# Pairing with an Acidic Strand: A Minibinder on a Bacterial DUF503 Domain

A tyrosine flanked by two aspartates marks the middle of this binding site. It lies on a β-strand of a bacterial DUF503 domain-containing protein, and an 89-residue minibinder sets a strand of its own alongside. No measurements were made: structures and binding effects alike are computational predictions.

Target sequence: MIIGTLIMSIHIPASESLKGKRAVLRSPLTRTRNSFNVSIAEVDHLDKWQRATIGVACVNTDQKHANATLDKVVELWNRESDLQILDYDISLETIGLEWS

Starting binder sequence: GLEVLTGAEAAARVEAAARAGERSGEIPFRIVTPDSVSDVSVRFDPRSPAADPLDLRVYVDQRRRPPSGSEVLHHRRVPVRRLAAILTA

Here is the predicted structure of the unmutated complex.
């Protein structure tokens, strides 16, 4: 079993309120949920007008497929004109299944 | 084979390359601790200029293998200043 995670550090330069931040994040969050079999949420900097930390997780049987999915999420967010990915971290861990 | 470094030595090597302007190509190394062996590759992102060399972004690919259990792969894009914390964790 493969567990894949992605953390993205986001800057929203034109945001002037938490409402403005939510408006910018709504579309890419919705499109990510609809386009990929992943869990996604804002997980840190919730009180910041111009910062967000986005967490993503997926389960797969194939490491290459999990990696490709998370790479495509990064690509989707990179195409957003109203935000900027500052940094990201993709982690892929193999979890052993013990069945008798 | 791969040069074996501590996490701190590896971070210092990349920091020195950043300051010297030696920012092309791949910097490969191995980190060995009692808890794991990691093969690591660091490459500068050419599209991320910064006034402070430590704010330059690098792609960090790490294959971490513990003595027992499964390996973990990491693919990161981070500032140079974060490498010491990442590679000594």
């Amino acid at each position: 079993m493969i567990i894949g995670t992605l953390i993205m550090s986001i800057h929203i330069p034109a945001s002037e309120s938490l409402k403005g931040k939510r408006a910018v994040l709504r579309s890419p969050l919705t499109r990510t949920r609809n386009s990929f079999n992943v869990s996604i949420a804002e997980v840190d900097h919730l009180d910041k007008w111009q910062r967000a930390t986005i967490g993503v997780a997926c389960v797969n049987t194939d490491q290459k497929h999990a990696n490709a999915t998370l790479d495509k999420v990064v690509e989707l967010w990179n195409r957003e004109s109203d935000l900027q990915i500052l940094d990201y971290d993709i982690s892929l861990e193999t979890i052993g299944l013990e069945w008798s | 084979g791969l040069e074996v470094l501590t996490g701190a030595e590896a971070a210092a090597r990349v920091e020195a390359a950043a300051r010297a302007g030696e920012r092309s190509g791949e910097i490969p190394f191995r980190i060995v601790t009692p808890d794991s062996v990691s093969d690591v590759s660091v490459r500068f992102d050419p599209r991320s200029p910064a006034a402070d060399p430590l704010d330059l972004r690098v792609y960090v690919d790490q294959r971490r293998r513990p003595p027992s259990g499964s390996e973990v792969l990491h693919h990161r894009r981070v500032p140079v200043r974060r490498l010491a914390a990442i590679l000594t964790a």

The tyrosine is target Y88, its neighbours D87 and D89. The site runs along the strand from I85 to T94 and takes in Q63, N67 and D71 on nearby helices. In the starting model, binder strand 4 does most of the work. The backbones of L73, H75 and R77 hydrogen-bond with those of target L92, I90 and Y88. R76 forms a salt bridge with D89, and R57, on strand 3, forms one with D87. In the adjoining loop, S70 hydrogen-bonds to the backbone of T94.

Each mutant below is compared with the template, the best design so far, and replaces it only if predicted to bind better.

## Strand 4 against Q63, L92 and Y88

The first mutant is L73A/P79V, with both substitutions on strand 4. Here is the call for L73A/P79V: predicted binding is sharply down. In the template, L73 rests against target Q63 and pairs through its backbone with L92, while P79 only grazes D87. The mutant's model reaches no trustworthy arrangement, so its new contacts cannot be read. Alanine's smaller side chain may leave too little surface beside Q63, though P79V could contribute.

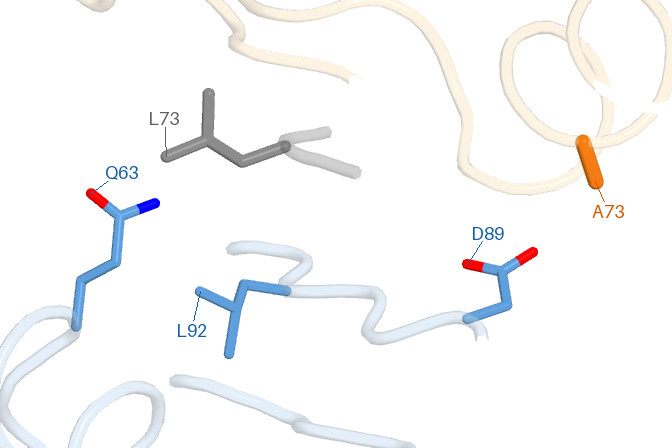
L73A, in orange over the gray leucine, laid onto the earlier design's pose near target Q63, D89 and L92 in blue. Dashes in these pictures mark polar contacts in a single prediction; the text counts only contacts that most of the models share.

The next mutant, V72P/R77Q, alters two more strand 4 positions. The interface with the target after V72P/R77Q is plausibly much less stable. V72 lies against target E93. R77 covers Y88, pairs with it through the backbone, and reaches the backbone of L86 with its side chain. Again the model gives no dependable placement. Glutamine has less bulk than arginine to lay against Y88, which may matter, but the pair does not separate it from V72P.

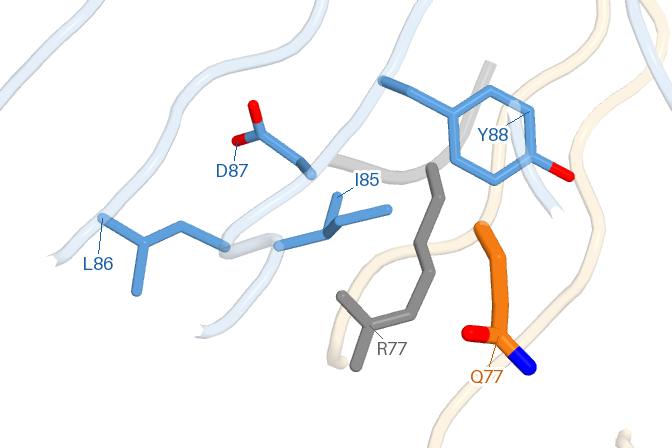
R77Q near target I85, L86, D87 and Y88.

## Position 57 and the helix-facing side

R57Y/L73R changes one residue on strand 3 and one on strand 4. According to the structural model, R57Y/L73R leaves binding to the target about unaffected. Y57 gives up the salt bridge with D87 and the hydrogen bond to L86's backbone, but lies against both residues and hydrogen-bonds to D87. R73 keeps its backbone pairing with L92 and rests on that residue instead of Q63. H74 gains a hydrogen bond to D89, while H75 loses its packing against I90. These gains and losses may roughly cancel.

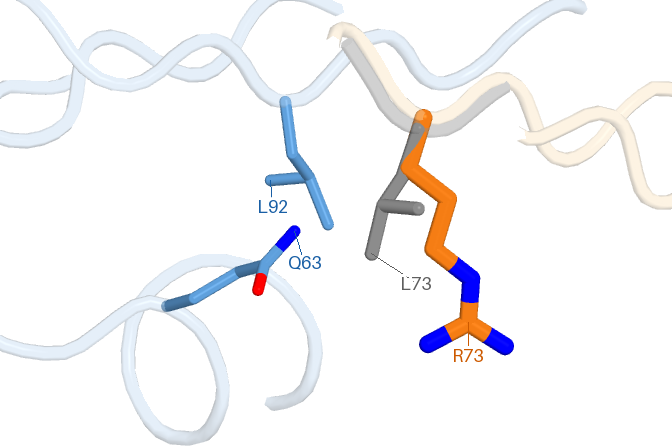
L73R near target Q63 and L92.

R57W/H75R again pairs a strand 3 change with one on strand 4. R57W/H75R: no real change in predicted binding. W57 still hydrogen-bonds to the backbone of L86 and now leans on that residue, but its salt bridge with D87 is gone. R75 keeps its backbone pairing and packing with I90, and adds a hydrogen bond to N67 and a salt bridge with D71. H74 also gains a hydrogen bond to D89, and R77 one to the backbone of I85. The charge pair won at D71 may offset the one lost at D87.

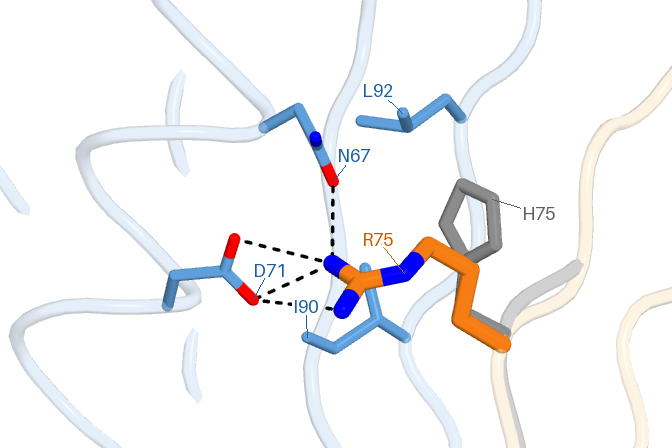
H75R near target N67, D71, I90 and L92.

E71Q/L73P changes a loop residue and a strand 4 residue. The interface of E71Q/L73P with the target is likely far worse than the template's. E71 makes only marginal contact with L92, E93 and T94, whereas L73 has its backbone pairing with L92 and its packing on Q63. No reliable pose emerges for the mutant. Proline's ring makes its backbone a poorer hydrogen-bonding partner, a plausible handicap at position 73, although E71Q is not tested separately.

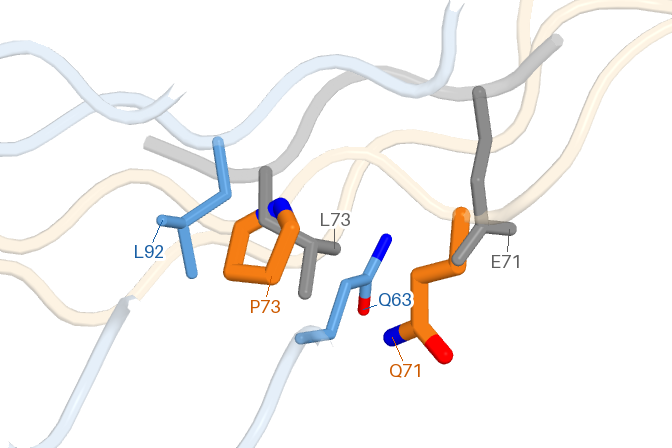
L73P and E71Q near target Q63 and L92.

V78R/P79R places two arginines near the end of strand 4. If you make V78R/P79R in this binder, predicted binding to the target goes down steeply. Both original residues are compact and nonpolar, with slight contact at D87 and, for V78, Y88. The model does not settle on a credible interface. Arginine's charge might seem welcome beside D87, so the added size may be the difficulty; the two changes cannot be told apart.

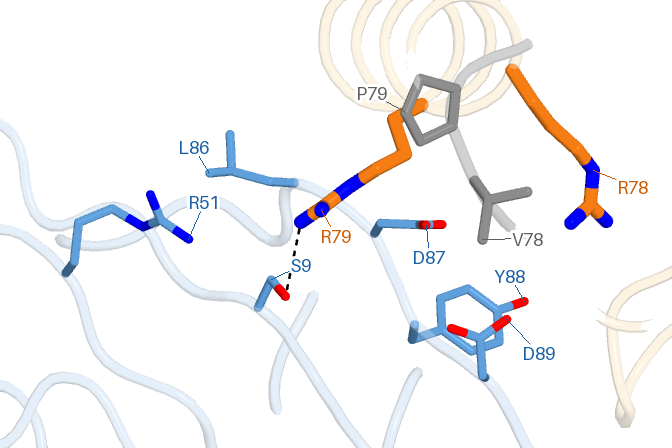
P79R and V78R near target S9, R51, L86, D87, Y88 and D89.

R57H/H75R returns to the strand 3 and strand 4 pairing. Here is the call for R57H/H75R: predicted binding is about flat. H57 retains the hydrogen bond to L86's backbone and makes another to D87 in place of the salt bridge. R75 again reaches N67 and D71 while keeping its contacts with I90. L73 no longer rests against Q63. As with R57W/H75R, the stronger charge pairing at D71 may be balanced by a weaker one at D87.

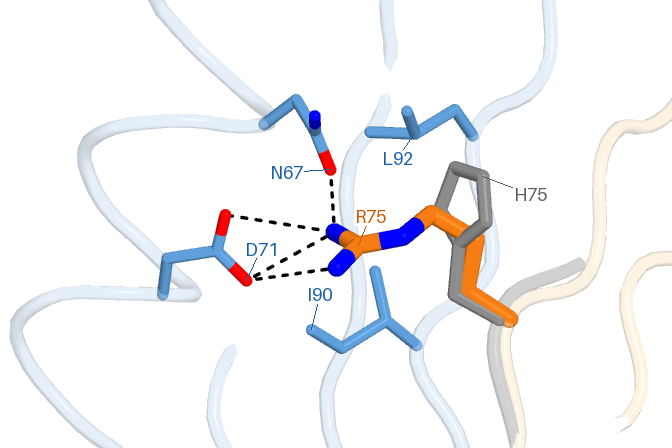
H75R, here in the mutant with R57H, near target N67, D71, I90 and L92.

## Facing Y88, and the edges around it

P67R/R77Y combines a loop substitution with one on strand 4. The interface with the target after P67R/R77Y is plausibly more stable, and this mutant becomes the template. Position 67 has no steady contact with the target before or after. Y77 loses arginine's hydrogen bond to the backbone of L86 but keeps the backbone pairing and packing with Y88, and H75 gains a hydrogen bond to N67. An aromatic side chain may suit the neighbouring tyrosine, yet P67R came along too, so the credit stays shared.

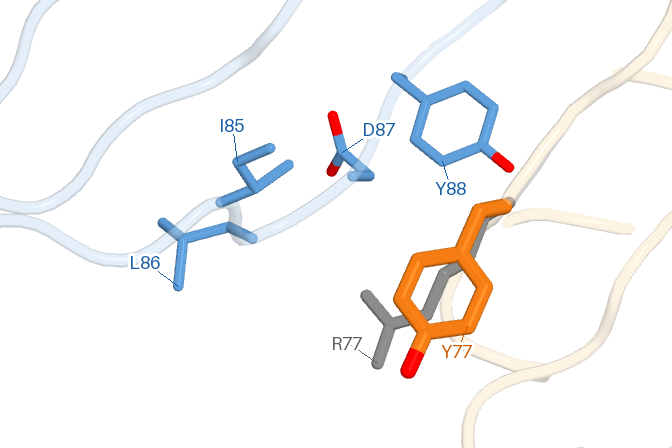
R77Y near target I85, L86, D87 and Y88.

R57K/H74R, built on that new template, changes strand 3 and strand 4. According to the structural model, R57K/H74R leaves binding to the target about unaffected. R57 in this template shows only its hydrogen bond to the backbone of L86, and K57 preserves it. H74 has faint contact with D89, I90 and S91; R74 forms a salt bridge with D89 and lies against S91. Meanwhile S70 loses its hydrogen bond to T94's backbone, which may offset the new charge pair.

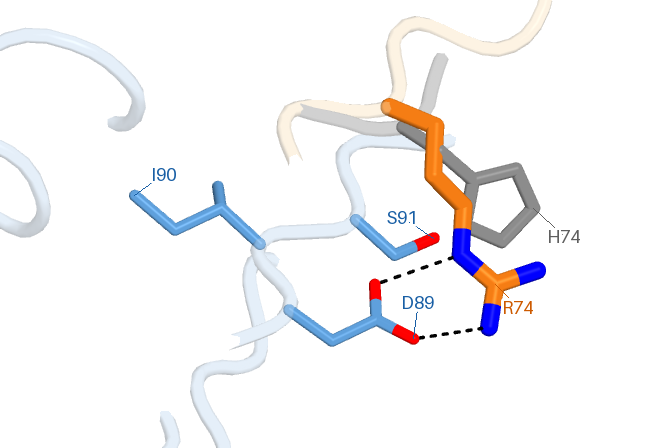
H74R near target D89, I90 and S91.

R57I/L73F puts nonpolar side chains at both positions. R57I/L73F: a worse binder, by prediction. F73 keeps leucine's contacts with Q63 and L92 and adds packing on L92. I57, however, has only a slight touch on L86, and H75 loses its hydrogen bond to N67. Isoleucine has no polar group to replace the arginine's hydrogen bond, a likely cost, although the contribution of L73F remains unresolved.

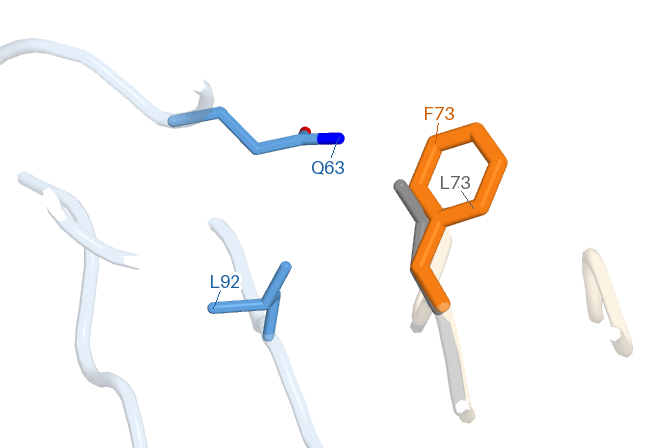
L73F near target Q63 and L92.

E71I/H74M changes adjoining parts of the loop and strand 4. The interface of E71I/H74M with the target is likely worse than the template's. I71 has the same marginal contact with L92, E93 and T94 that E71 had, while M74 gains packing against S91. Nothing in these contacts accounts for the decline.

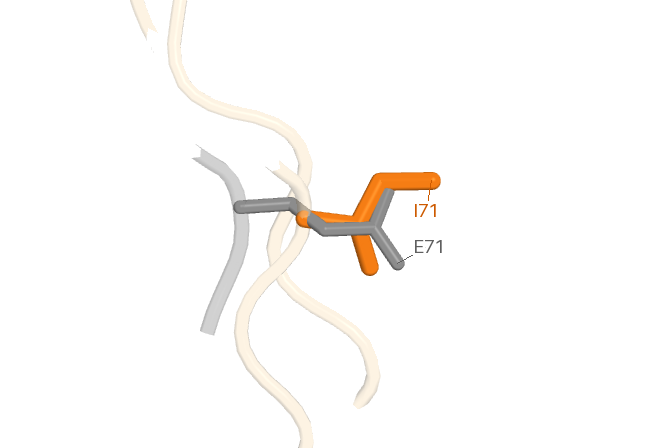
E71I, with no target residue close enough to be drawn.

E71S/Y77I changes the same loop position and the residue opposite Y88. If you make E71S/Y77I in this binder, predicted binding to the target goes down by a wide margin. The template's Y77 covers Y88 and pairs with its backbone; E71 contributes little direct contact. The mutant yields no pose worth interpreting. Isoleucine lacks tyrosine's aromatic ring, which may weaken the match to Y88, but E71S is present as well.

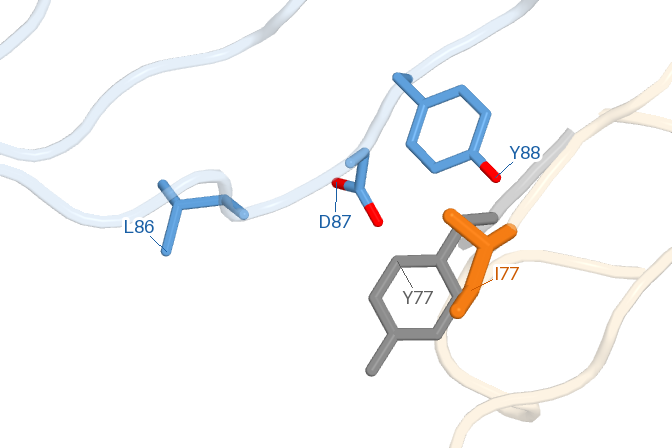
Y77I near target L86, D87 and Y88.

Y59F/V78R changes strand 3 and the far part of strand 4. Here is the call for Y59F/V78R: predicted binding is strongly down. Y59 makes light contact with Y88, and V78 with D87 and Y88. The model loses any dependable interface. Replacing compact valine with large, charged arginine may be disruptive, as it may have been in V78R/P79R, but each time another substitution accompanies it.

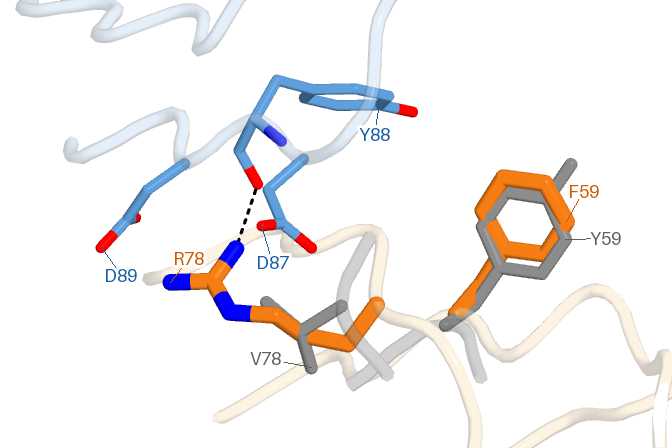
V78R and Y59F near target D87, Y88 and D89.

## From E93 to the N67 and D71 pocket

V72T/H75A trims side chains at two strand 4 positions. The interface with the target after V72T/H75A is plausibly less stable. T72 still lies against E93, as valine did. A75 retains the backbone pairing with I90 but loses both the packing there and the hydrogen bond to N67. Alanine is small and nonpolar, so it can replace neither contact, a likely part of the decline.

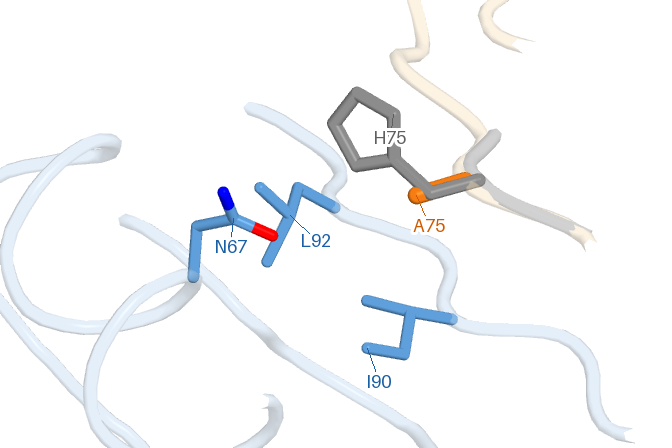
H75A near target N67, I90 and L92.

S70D/Y77K alters the loop beside T94 and the strand residue facing Y88. According to the structural model, S70D/Y77K strongly decreases binding to the target. D70 remains against T94 but loses serine's hydrogen bond to its backbone. K77 keeps both the backbone pairing and the packing with Y88, while H75 loses its hydrogen bond to N67. Losing the aromatic ring at 77 may hurt more than the contacts reveal; S70D could matter too.

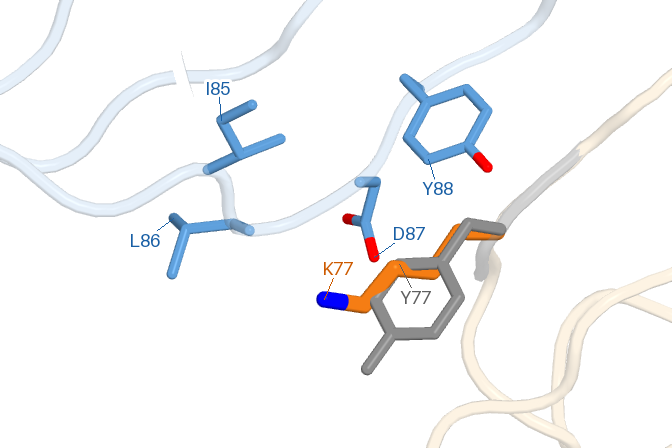
Y77K near target I85, L86, D87 and Y88.

R57K/R76P changes one arginine on strand 3 and another on strand 4. R57K/R76P: a much worse binder, by prediction. In the template, R57 hydrogen-bonds to L86's backbone, and R76 both lies against D89 and forms a salt bridge with it. No trustworthy pose remains. Because R57K also occurs in the roughly neutral R57K/H74R, suspicion falls on R76P: proline has no charge to pair with D89. That is still an inference, since R76P is never tried alone.

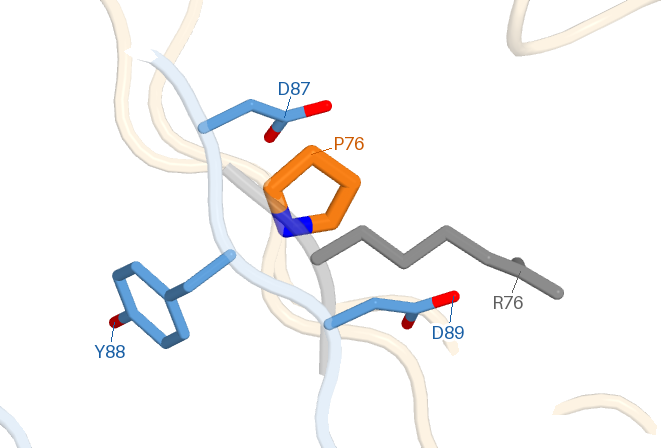
R76P near target D87, Y88 and D89.

P34E/H75D adds an acid in a loop and another on strand 4. The interface of P34E/H75D with the target is likely far worse than the template's. Position 34 has no steady target contact in either design. D75 keeps its backbone pairing and packing with I90, but loses the hydrogen bond to N67 and sits near D71. Two negative charges close together should repel, a plausible reason for the drop.

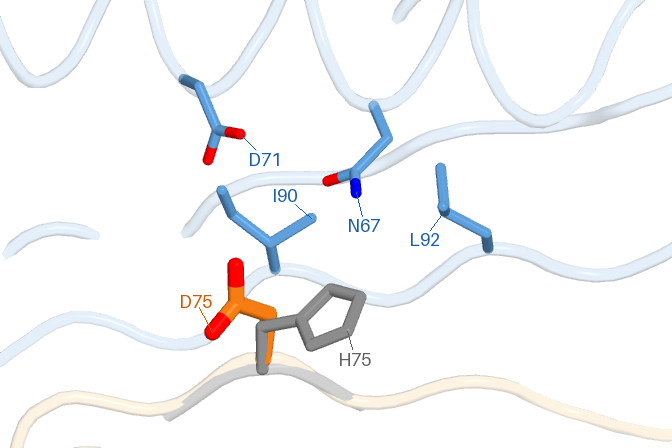
H75D near target N67, D71, I90 and L92.

L73S/R76K makes two strand 4 substitutions. If you make L73S/R76K in this binder, predicted binding to the target goes far down. S73 hydrogen-bonds to Q63 and keeps the backbone pairing with L92, while K76 retains the packing and salt bridge with D89. H74 gains a hydrogen bond to D89, but S70 loses its packing on T94 and H75 its hydrogen bond to N67. Serine's small, polar side chain may be a poor substitute for leucine's nonpolar bulk.

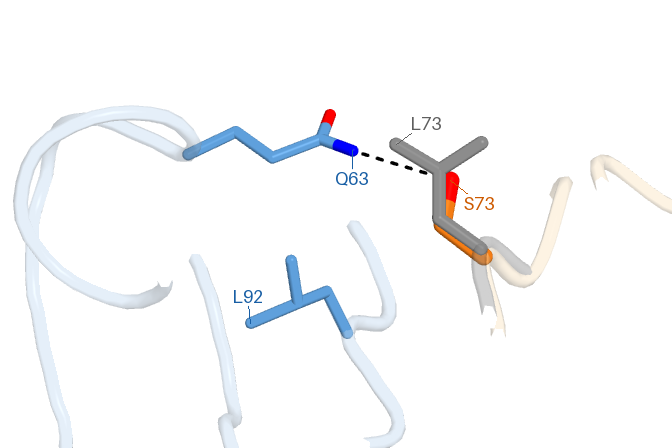
L73S near target Q63 and L92.

S24R/H75K joins a loop substitution to one on strand 4. Here is the call for S24R/H75K: predicted binding is up, and the mutant becomes the template. Position 24 has no steady target contact before or after. K75 keeps the hydrogen bond to N67 and the backbone pairing with I90, lies against N67, and adds a salt bridge with D71. It gives up packing on I90, and L73 gives up packing on Q63. Lysine's positive charge plausibly suits D71, though S24R shares the credit.

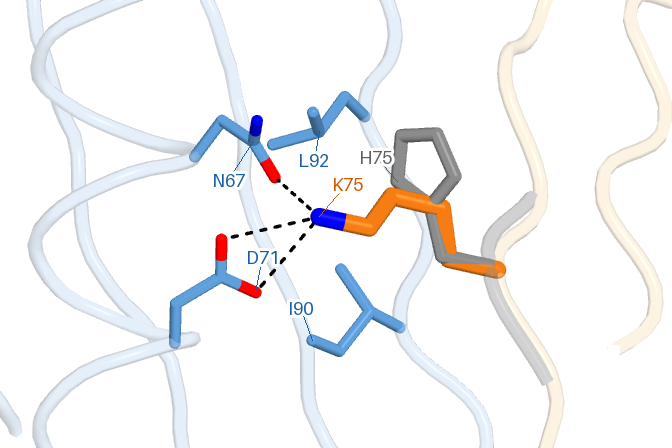
H75K near target N67, D71, I90 and L92.

## The completed interface

The best design is therefore S24R/H75K built on P67R/R77Y, carrying all four substitutions. It is predicted to bind far better than the starting binder.

Final binder sequence: GLEVLTGAEAAARVEAAARAGERRGEIPFRIVTPDSVSDVSVRFDPRSPAADPLDLRVYVDQRRRPRSGSEVLHKRYVPVRRLAAILTA

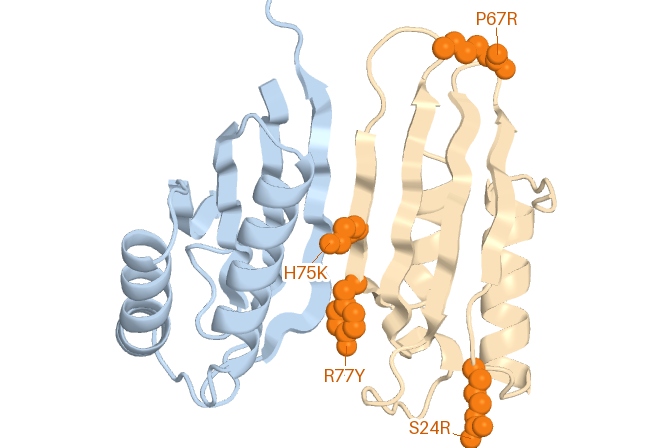
The whole final complex, with the target in pale blue, the binder in pale orange and the side chains that differ from the start as orange spheres.

## What this target wants from a binder

The predictions favor a binder strand that pairs with the target's from Y88 to L92 and carries positive charge toward its acids. In the final model, R76 serves D89, K75 serves D71, and both R57 and R82 form salt bridges with D87.

Position 75 gives the fullest lesson. Lysine appears in a gain and arginine in two neutral pairs, while alanine and aspartate appear in declines. A long, positive side chain looks favorable near N67 and D71, but a salt bridge there does not guarantee improvement, and an acid is best avoided.

Position 77 favors tyrosine against Y88. Glutamine, isoleucine and lysine all occur in steep declines, the lysine even with its local contacts intact. Position 73 favors leucine over alanine, serine or proline; arginine is tolerated in one pair, and phenylalanine appears in a moderate decline.

Position 57 is more forgiving: lysine, tyrosine, tryptophan and histidine all appear in neutral pairs, each able to hydrogen-bond to L86's backbone or D87. Isoleucine, which cannot, occurs in a decline. At 76, a positive residue facing D89 is the sensible choice. Arginine is retained, proline looks risky, and lysine keeps the contacts but is tried only beside L73S.

Around the edges, S70 and V72 support T94 and E93, and the predictions give no reason to replace them. Large charged residues at 78 and 79 are best avoided. Because every mutant carries two substitutions, these remain preferences to test, not settled rules.